# Antibody variants against ribosomal protein uL23

The site on bacterial large ribosomal subunit protein uL23 posed a mixed chemical problem. Lysines and arginines lay among nonpolar side chains, across strands, loops and neighboring helices. An antibody Fv had to cover the nonpolar surface while giving partners to the charged and polar groups it shielded from water.

Target sequence: MESRKIILKPVVTEASMADMDDKRYTFDVDTRATKTQVKKAIEEIFDVKVVKVNILNVRGKLKRMGRYAGYTKKRRKAIVTLSSDSKEIKLFEE

Starting Fv: VH: QVELVQSGAEVKKPGESLKISCKGSGYTFTEYYIGWVRQAPGKGLEWMGEIEPYRGKAEYSPSFQGQVTISADKSISTAYLQWSSLKASDTAMYYCARYNWDYNSADYWGQGTLVTVSS VL: DIALTQPASVSGSPGQSITISCTGTSSDIGGYNHVSWYQQHPGKAPKLMIYEVSNRPSGVSNRFSGSKSGNTASLTISGLQAEDEADYYCSSLVKTIPLTVFGGGTKLTVL

Folding the sequences together gives this model.
């Protein structure tokens, strides 16, 4: 599976932003993605060193989308931890 | 080899606090939600709530919101269910269960913890 | 409001087939494929028998099958045996909360 098909988008929340102080970054990933695929994909995309991947399988929730309600899909999230000597991942253009 | 081992039976009086535990082994603890299920004597199963153990984020069914606290210590692969002040109506069997993503179901269950609250 | 309806009891003789129903709404069973069935013997923890409407986990006998039609899911047990005597619970995710709810349970008696 191609790296861009494994890593879908960064997850930016209060919790995930707090994690960045510890070189931890959260991504939505393909629901079939393995830890190894995520590690390889992140290292390839961002040119960083990944030492750990934690997988979070998130259950779907009912959400209001304007005047409609819809059931969100279950999501697979990956929390990647970079080595101490790795460069950071820039989630915001600077 | 997935196993959920719960703490032992408890006999308590109304007003006492209690914290029961559920230790997971044989799998990566932080990758699966842990749910807590109540079964009052002679009654059916009630899903109380669940915790995502990596971040420690708990969610509760409406009937149990504010009634209990669900927590986890991922360093020892353990989830907890806790009351600050027990009532006689809290007398029940309490199960922990692992939520399997691929099944959208609770695929492994602890052996249960019987909590008896009487004066 | 958040409830799955099951018959209180069903019974059958050894060798027969029986069906246990679980009725919800278009917001849960009818709209989604998140129905599971659990077997519970007295004094024991529940055991997952069926997930995602019709799938069996490894180690579950093919005498157990699941289906749904509209807002009703069904657990069918063929070739009924004495050890099938237990309580059976359906479960589903529901529209209003991202949590599991159970049906009220069905006591199966093997005559």
């Amino acid at each position: 599976m191609e790296s861009r098909k494994i890593i879908l988008k960064p997850v930016v929340t209060e919790a995930s932003m707090a994690d960045m102080d510890d070189k931890r970054y959260t991504f939505d990933v393909d629901t079939r993605a393995t830890k190894t695929q995520v590690k390889k994909a992140i290292e390839e995309i961002f040119d960083v060193k990944v030492v750990k991947v934690n997988i979070l399988n998130v259950r779907g929730k009912l959400k209001r989308m304007g005047r409609y309600a819809g059931y969100t899909k279950k999501r697979r999230k990956a929390i990647v931890t970079l080595s101490s000597d790795s460069k950071e991942i820039k989630l915001f253009e600077e | 080899q997935v196993e959920l081992v719960q703490s032992g039976a408890e006999v308590k009086k109304p007003g006492e606090s209690l914290k029961i535990s559920c230790k997971g082994s044989g799998y990566t603890f932080t990758e699966y939600y842990i749910g807590w299920v109540r079964q009052a004597p002679g009654k059916g199963l009630e899903w109380m709530g669940e915790i995502e153990p990596y971040r420690g984020k708990a969610e509760y069914s409406p009937s149990f919101q504010g009634q209990v606290t669900i927590s986890a210590d991922k360093s020892i692969s353990t989830a907890y269910l806790q009351w600050s002040s027990l009532k006689a109506s809290d007398t029940a069997m309490y199960y922990c269960a692992r939520y399997n993503w691929d099944y959208n179901s609770a695929d492994y269950w602890g052996q249960g913890t019987l909590v008896t609250v009487s004066s | 409001d958040i409830a799955l309806t099951q018959p209180a009891s069903v019974s059958g003789s050894p060798g027969q087939s029986i069906t246990i129903s679980c009725t919800g709404t278009s917001s849960d069973i009818g709209g989604y494929n998140h129905v599971s069935w659990y077997q519970q013997h007295p004094g024991k923890a529940p055991k997952l028998m069926i997930y995602e409407v019709s799938n069996r986990p490894s180690g579950v006998s093919n005498r157990f099958s699941g289906s749904k039609s509209g807002n009703t899911a069904s657990l069918t047990i063929s070739g009924l045996q004495a050890e099938d005597e237990a309580d059976y619970y359906c479960s589903s995710l529901v529209k209003t909360i991202p949590l599991t709810v159970f049906g009220g349970g069905t006591k199966l008696t093997v005559l």

Every binding outcome here came from a prediction, as did every structure; nothing was measured. H: and L: mark the binder's heavy and light chains, and residues without a prefix belong to the target. Numbering is sequential along each chain and follows no antibody scheme. Each variant was built on the template, the best design up to that point.

## H:T28->D

H:T28, in CDR-H1, only grazed K35 on a target helix. Changing it to aspartate left the binder with tighter predicted binding, and this variant became the template. H:D28 formed a salt bridge with K35, although the one between H:E59 and K61 disappeared. A carboxylate probably suited the lysine better than a neutral hydroxyl had.

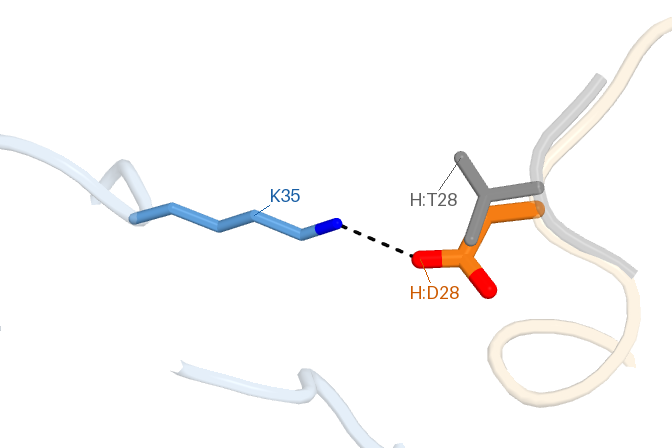
H:T28->D beside K35, with the old side chain gray, the new one orange and target residues blue. Here and below, any dashes link polar atoms that lie close in one sampled model; the text follows the consensus of the predictions, so the two can differ.

## H:W101->G

In CDR-H3, H:W101 lay against T31, N57 and K74, with hydrogen bonds to K74 and the V58 backbone. When glycine went in, predicted affinity fell sharply, and the edit was dropped. No reliable bound arrangement emerged. Removing the side chain presumably emptied a packing site and loosened the loop.

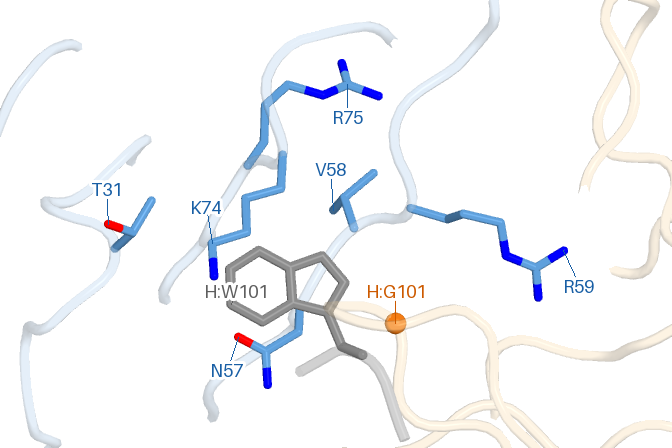
H:W101->G near T31, N57, V58 and K74.

## H:Y33->F

This edit removed the hydroxyl from H:Y33, a CDR-H1 residue resting on V58 and R59. The variant was predicted to underperform the template by a wide margin and was set aside. It could not be placed on the target with confidence. The result suggested a role for the hydroxyl, which the template's packing contacts did not explain.

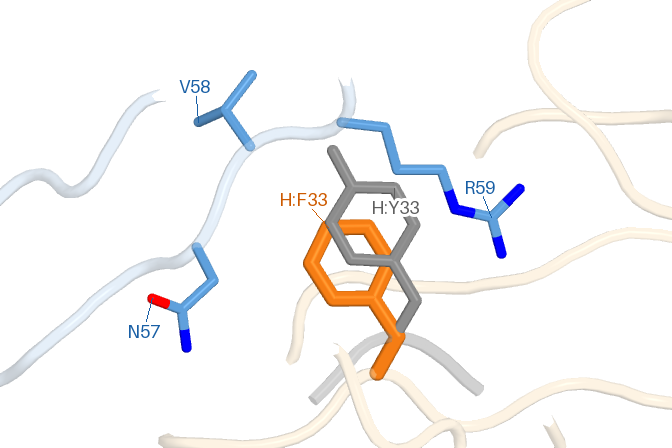
H:Y33->F beside N57, V58 and R59.

## H:W101->L

Leucine replaced the tryptophan that touched T31, N57, K74 and the V58 backbone. The edit left the binder gripping the target far more tightly in the prediction, and it was carried forward.

H:L101 nestled against N57, V58, R59 and K74. Around it, H:E31 gained a backbone-to-backbone hydrogen bond with N57, H:Y33 bonded to the R59 backbone, and H:D102 formed a salt bridge with K74. Packing of H:E52 on L56 and of L:Y32 on Y71 was lost. The smaller side chain probably let neighboring residues settle closer while still filling the site.

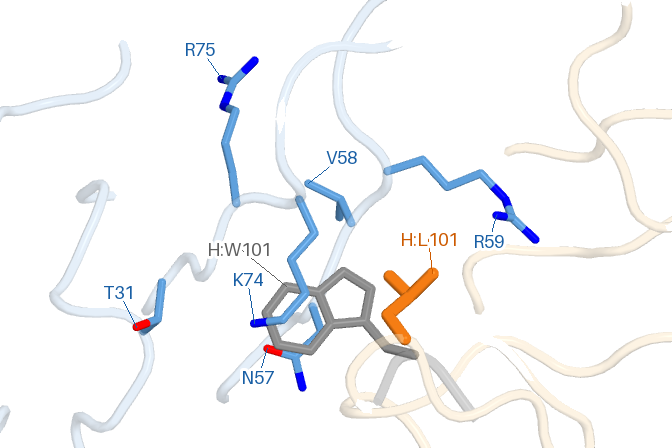
H:W101->L among T31, N57, V58, R59 and K74.

## L:H34->D

L:H34, in CDR-L1, had no persistent contact with the target. With aspartate there, computed affinity fell, so histidine stayed. The aspartate found no steady partner either, and the backbone hydrogen bond from H:E31 to N57 was lost. The effect seemed indirect, perhaps passing through the packing between the antibody's chains.

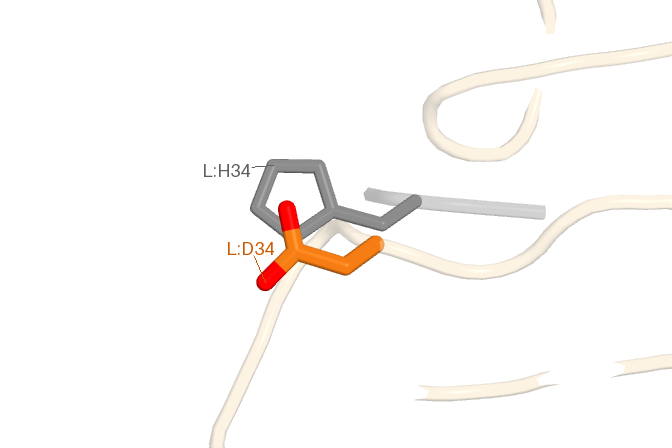
L:H34->D, with no target residue close enough to draw.

## L:V94->Y

Tyrosine replaced L:V94, a CDR-L3 residue that brushed Y71. The variant was predicted to perform like the template and was not kept. L:Y94 also made only glancing contact with Y71, so the larger ring apparently added no useful packing.

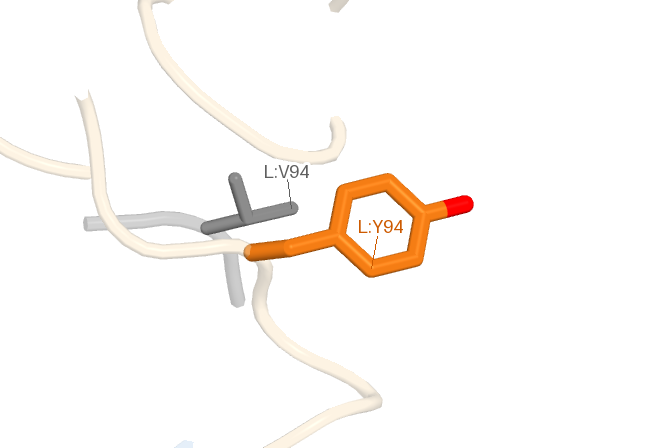
L:V94->Y, with no target residue within drawing range.

## H:E50->R and H:Y54->T

These edits came together in CDR-H2, where H:E50 formed a salt bridge with R59 and H:Y54 covered N54, L56 and I79. The pair left predicted binding far weaker and was rejected. No dependable pose was found. Arginine could have repelled R59, and threonine could have uncovered the strand surface, but neither edit was tested alone.

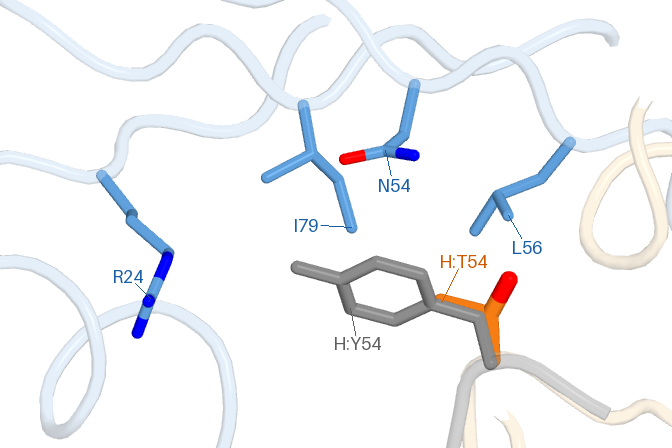
H:Y54->T near R24, N54, L56 and I79, with the variant laid onto the earlier design's pose.

## H:Y99->V

H:Y99, in CDR-H3, leaned on R59. When valine took its place, expected affinity held about level, and the template was unchanged. H:V99 scarcely reached R59, and H:R55 lost its packing on A15. The aromatic contact therefore seemed to contribute little by itself.

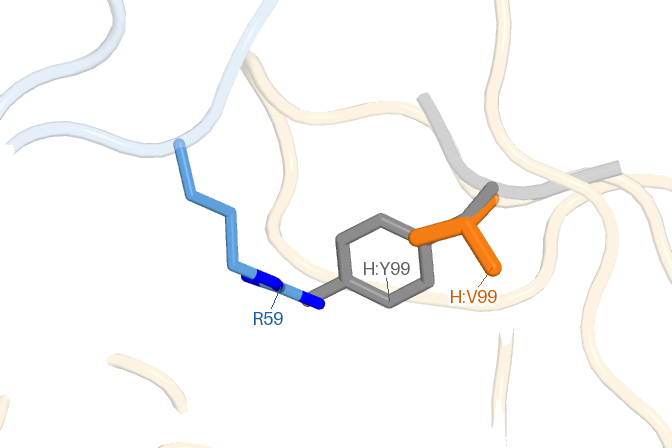
H:Y99->V beside R59.

## H:Y99->D and H:Y103->A

Aspartate replaced the tyrosine against R59, while alanine replaced H:Y103, a CDR-H3 residue without a steady target contact. In the prediction, this variant fell far short of the template, and neither edit was retained.

H:D99 made a salt bridge with R59, and H:A103 stayed off the target. H:D102 gained packing on K74 and L:Y32 on Y71, but H:Y33 lost its packing on V58 and R59, and H:E31 its backbone bond to N57. Burying another charge may have been costly, or H:Y103 may have supported the loop; the paired edits could not separate these explanations.

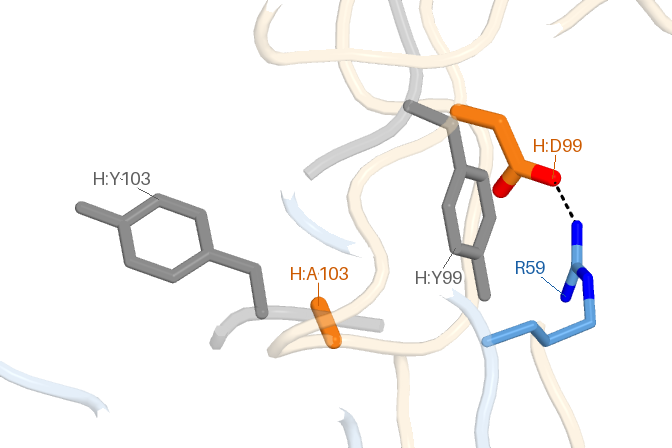
H:Y99->D and H:Y103->A, shown with R59.

## H:R55->Y

H:R55, in CDR-H2, touched A15, formed a salt bridge with D19 and hydrogen-bonded to T26. Tyrosine left modelled binding about as tight as before, so the template kept arginine. H:Y55 lay against A15, L56 and I79 and hydrogen-bonded to D19. Added nonpolar contact plausibly offset the lost charge pairing.

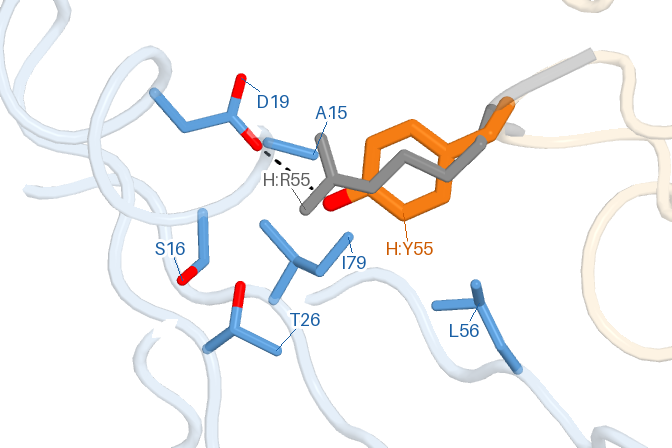
H:R55->Y among A15, D19, T26, L56 and I79.

## H:Y33->V

In this template, H:Y33 rested on V58 and R59 and hydrogen-bonded to the R59 backbone. When it became valine, predicted affinity fell, and the edit was discarded. H:V33 merely skimmed N57. Elsewhere, H:E52 regained packing on L56, while L:Y32 and the L:V94 backbone engaged Y71. Valine and phenylalanine had both lost ground, though on different templates, suggesting that the site favored a ring carrying a hydroxyl.

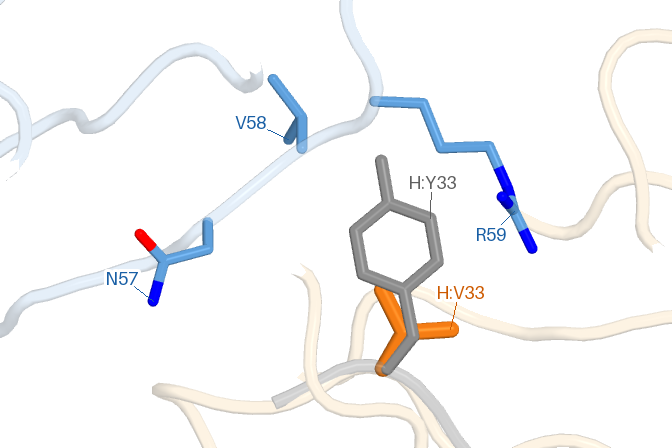
H:Y33->V beside N57, V58 and R59.

## H:E52->S

Serine replaced H:E52, a CDR-H2 residue in marginal contact with L56 and V58. The variant was computed to underperform the template severely and was not pursued. Its placement on the target was uncertain. Such light contacts did not explain the loss, although the glutamate's charge may have helped near this basic surface.

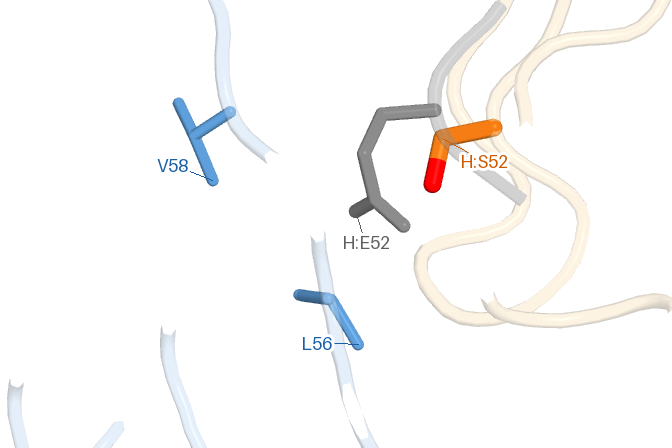
H:E52->S near L56 and V58.

## H:T30->V

H:T30, in CDR-H1, sat at the fringe of N54, I55 and L56. Valine left predicted binding essentially unchanged and was not adopted. H:V30 packed more closely on N54 and L56, but this extra contact apparently offered no net advantage over the similarly sized, polar threonine.

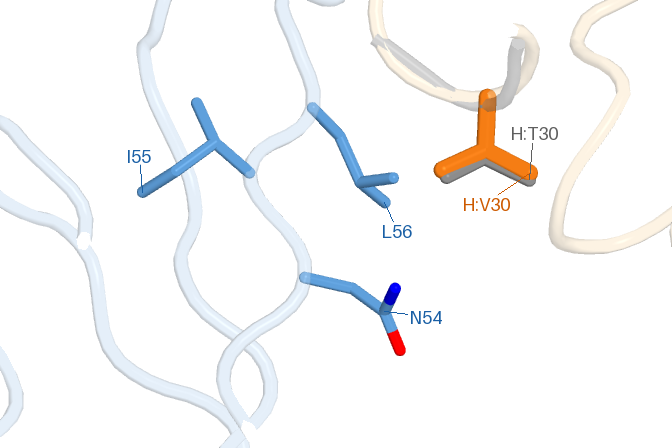
H:T30->V alongside N54, I55 and L56.

## H:L101->V

H:L101 spanned N57, V58, R59 and K74. When it was shortened to valine, computed affinity fell, and leucine remained. H:V101 kept only the packing on K74, and gains between H:E31 and N57 and between L:Y32 and Y71 did not compensate. The series suggested a preferred size and shape: glycine and valine offered too little reach, and tryptophan too much bulk.

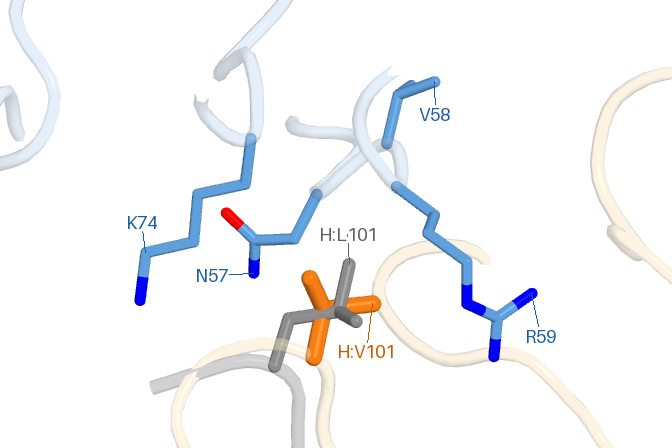
H:L101->V among N57, V58, R59 and K74.

## L:V94->G

This edit removed the side chain of L:V94, which only lightly touched Y71. The variant was predicted to outperform the template and replaced it.

The L:G94 backbone hydrogen-bonded to Y71. L:P98 gained packing on R59, H:D102 packed against K74, and H:T30 bonded to the I55 backbone. The backbone-to-backbone bond between H:E31 and N57 was lost, as was H:R55 packing on A15. Since valine and tyrosine had fared alike, glycine probably helped by freeing the backbone to approach the target.

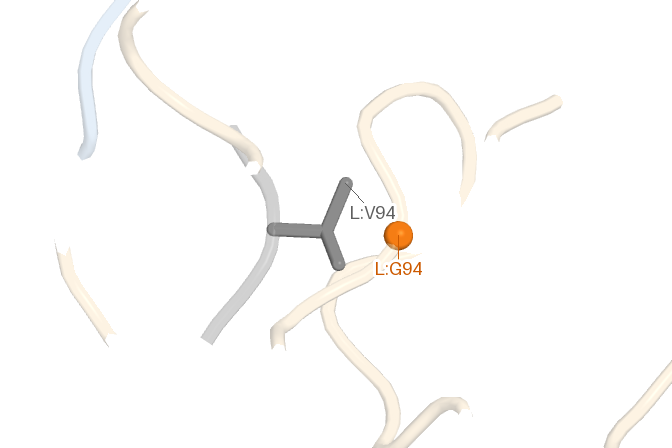
L:V94->G, with no target residue near enough to be shown.

## H:R55->Y and L:G31->L

Tyrosine again replaced H:R55, then paired with D19 and T26, while leucine replaced L:G31, which had no lasting target contact from CDR-L1. Together the edits left predicted binding tighter, and both entered the template.

H:Y55 covered L56 and I79. L:L31 lay against Y71 and made a backbone-to-backbone hydrogen bond with A69. L:D28 gained a salt bridge with R64 and L:H34 a bond to the Y71 backbone, while H:Y33 lost its packing on V58. The earlier neutral result for H:R55->Y pointed toward the leucine, but the template had since changed and L:G31->L was never tested alone.

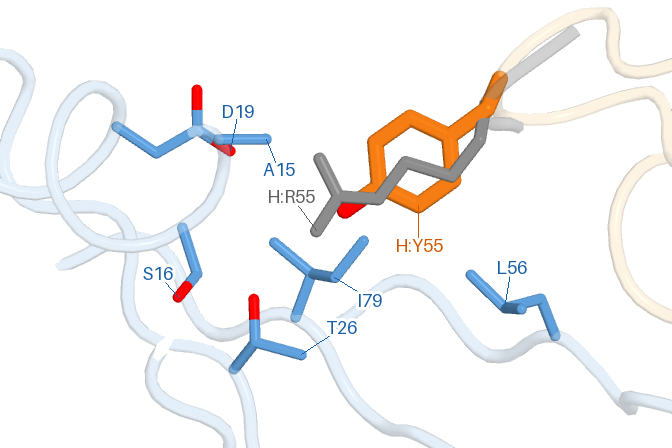
H:R55->Y shown with A15, D19, T26, L56 and I79.

## L:P98->V

L:P98, in CDR-L3, contacted R59 and Y71, and its backbone hydrogen-bonded to R59. When valine was introduced, expected affinity fell, so proline stayed. L:V98 retained only the Y71 contact, and the bonds from L:L31 to A69 and from L:H34 to Y71 disappeared. Proline's ring probably held a loop shape that supported these neighboring contacts.

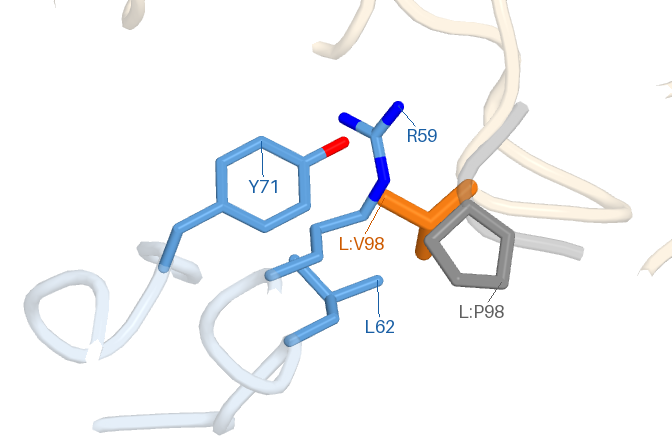
L:P98->V near R59, L62 and Y71.

## The design with H:T28->D, H:R55->Y, H:W101->L, L:G31->L and L:V94->G

The best design overall carried these edits. It was predicted to bind far better than the start, with a confidently modelled interface.

Final Fv: VH: QVELVQSGAEVKKPGESLKISCKGSGYDFTEYYIGWVRQAPGKGLEWMGEIEPYYGKAEYSPSFQGQVTISADKSISTAYLQWSSLKASDTAMYYCARYNLDYNSADYWGQGTLVTVSS VL: DIALTQPASVSGSPGQSITISCTGTSSDIGLYNHVSWYQQHPGKAPKLMIYEVSNRPSGVSNRFSGSKSGNTASLTISGLQAEDEADYYCSSLGKTIPLTVFGGGTKLTVL

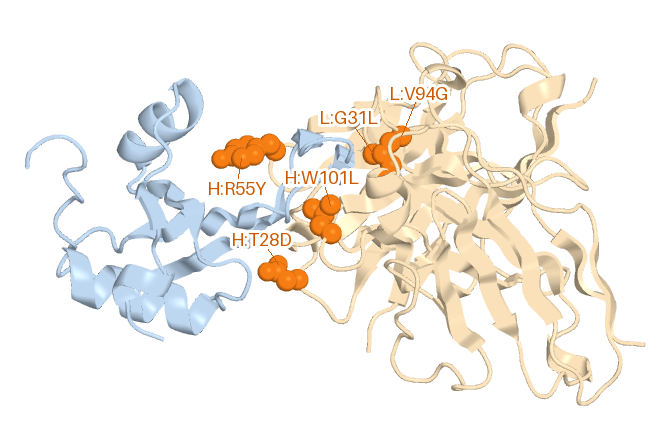
The whole final complex, with the target pale blue, the binder pale orange and side chains that differ from the start as orange spheres.

## What the predictions favored

The center of the interface was the target stretch from N57 to R59, together with K74. Here the predictions favored a medium-sized aliphatic side chain, H:L101, and the complete phenol of H:Y33. Acidic residues met the basic ones: H:D28 with K35, H:E31 with R76, H:E50 with R59, H:D102 with K74 and L:D28 with R64. Of these, only H:D28 was tested by a single edit.

On one flank, the aromatic H:Y54 and H:Y55 covered L56 and I79, although H:R55 had served about equally well. On the other, the light chain engaged Y71 through flexible L:G94, nonpolar L:L31 and rigid L:P98. Valine was tolerated in place of H:T30 or H:Y99.

The predictions argued against making H:L101 smaller or much bulkier, removing the H:Y33 hydroxyl, or giving up L:P98. They also disfavored H:E50->R with H:Y54->T, and H:Y99->D with H:Y103->A, despite the latter pair's new salt bridge. Sparse contact did not make a position safe to edit, since both H:E52->S and L:H34->D lowered predicted affinity.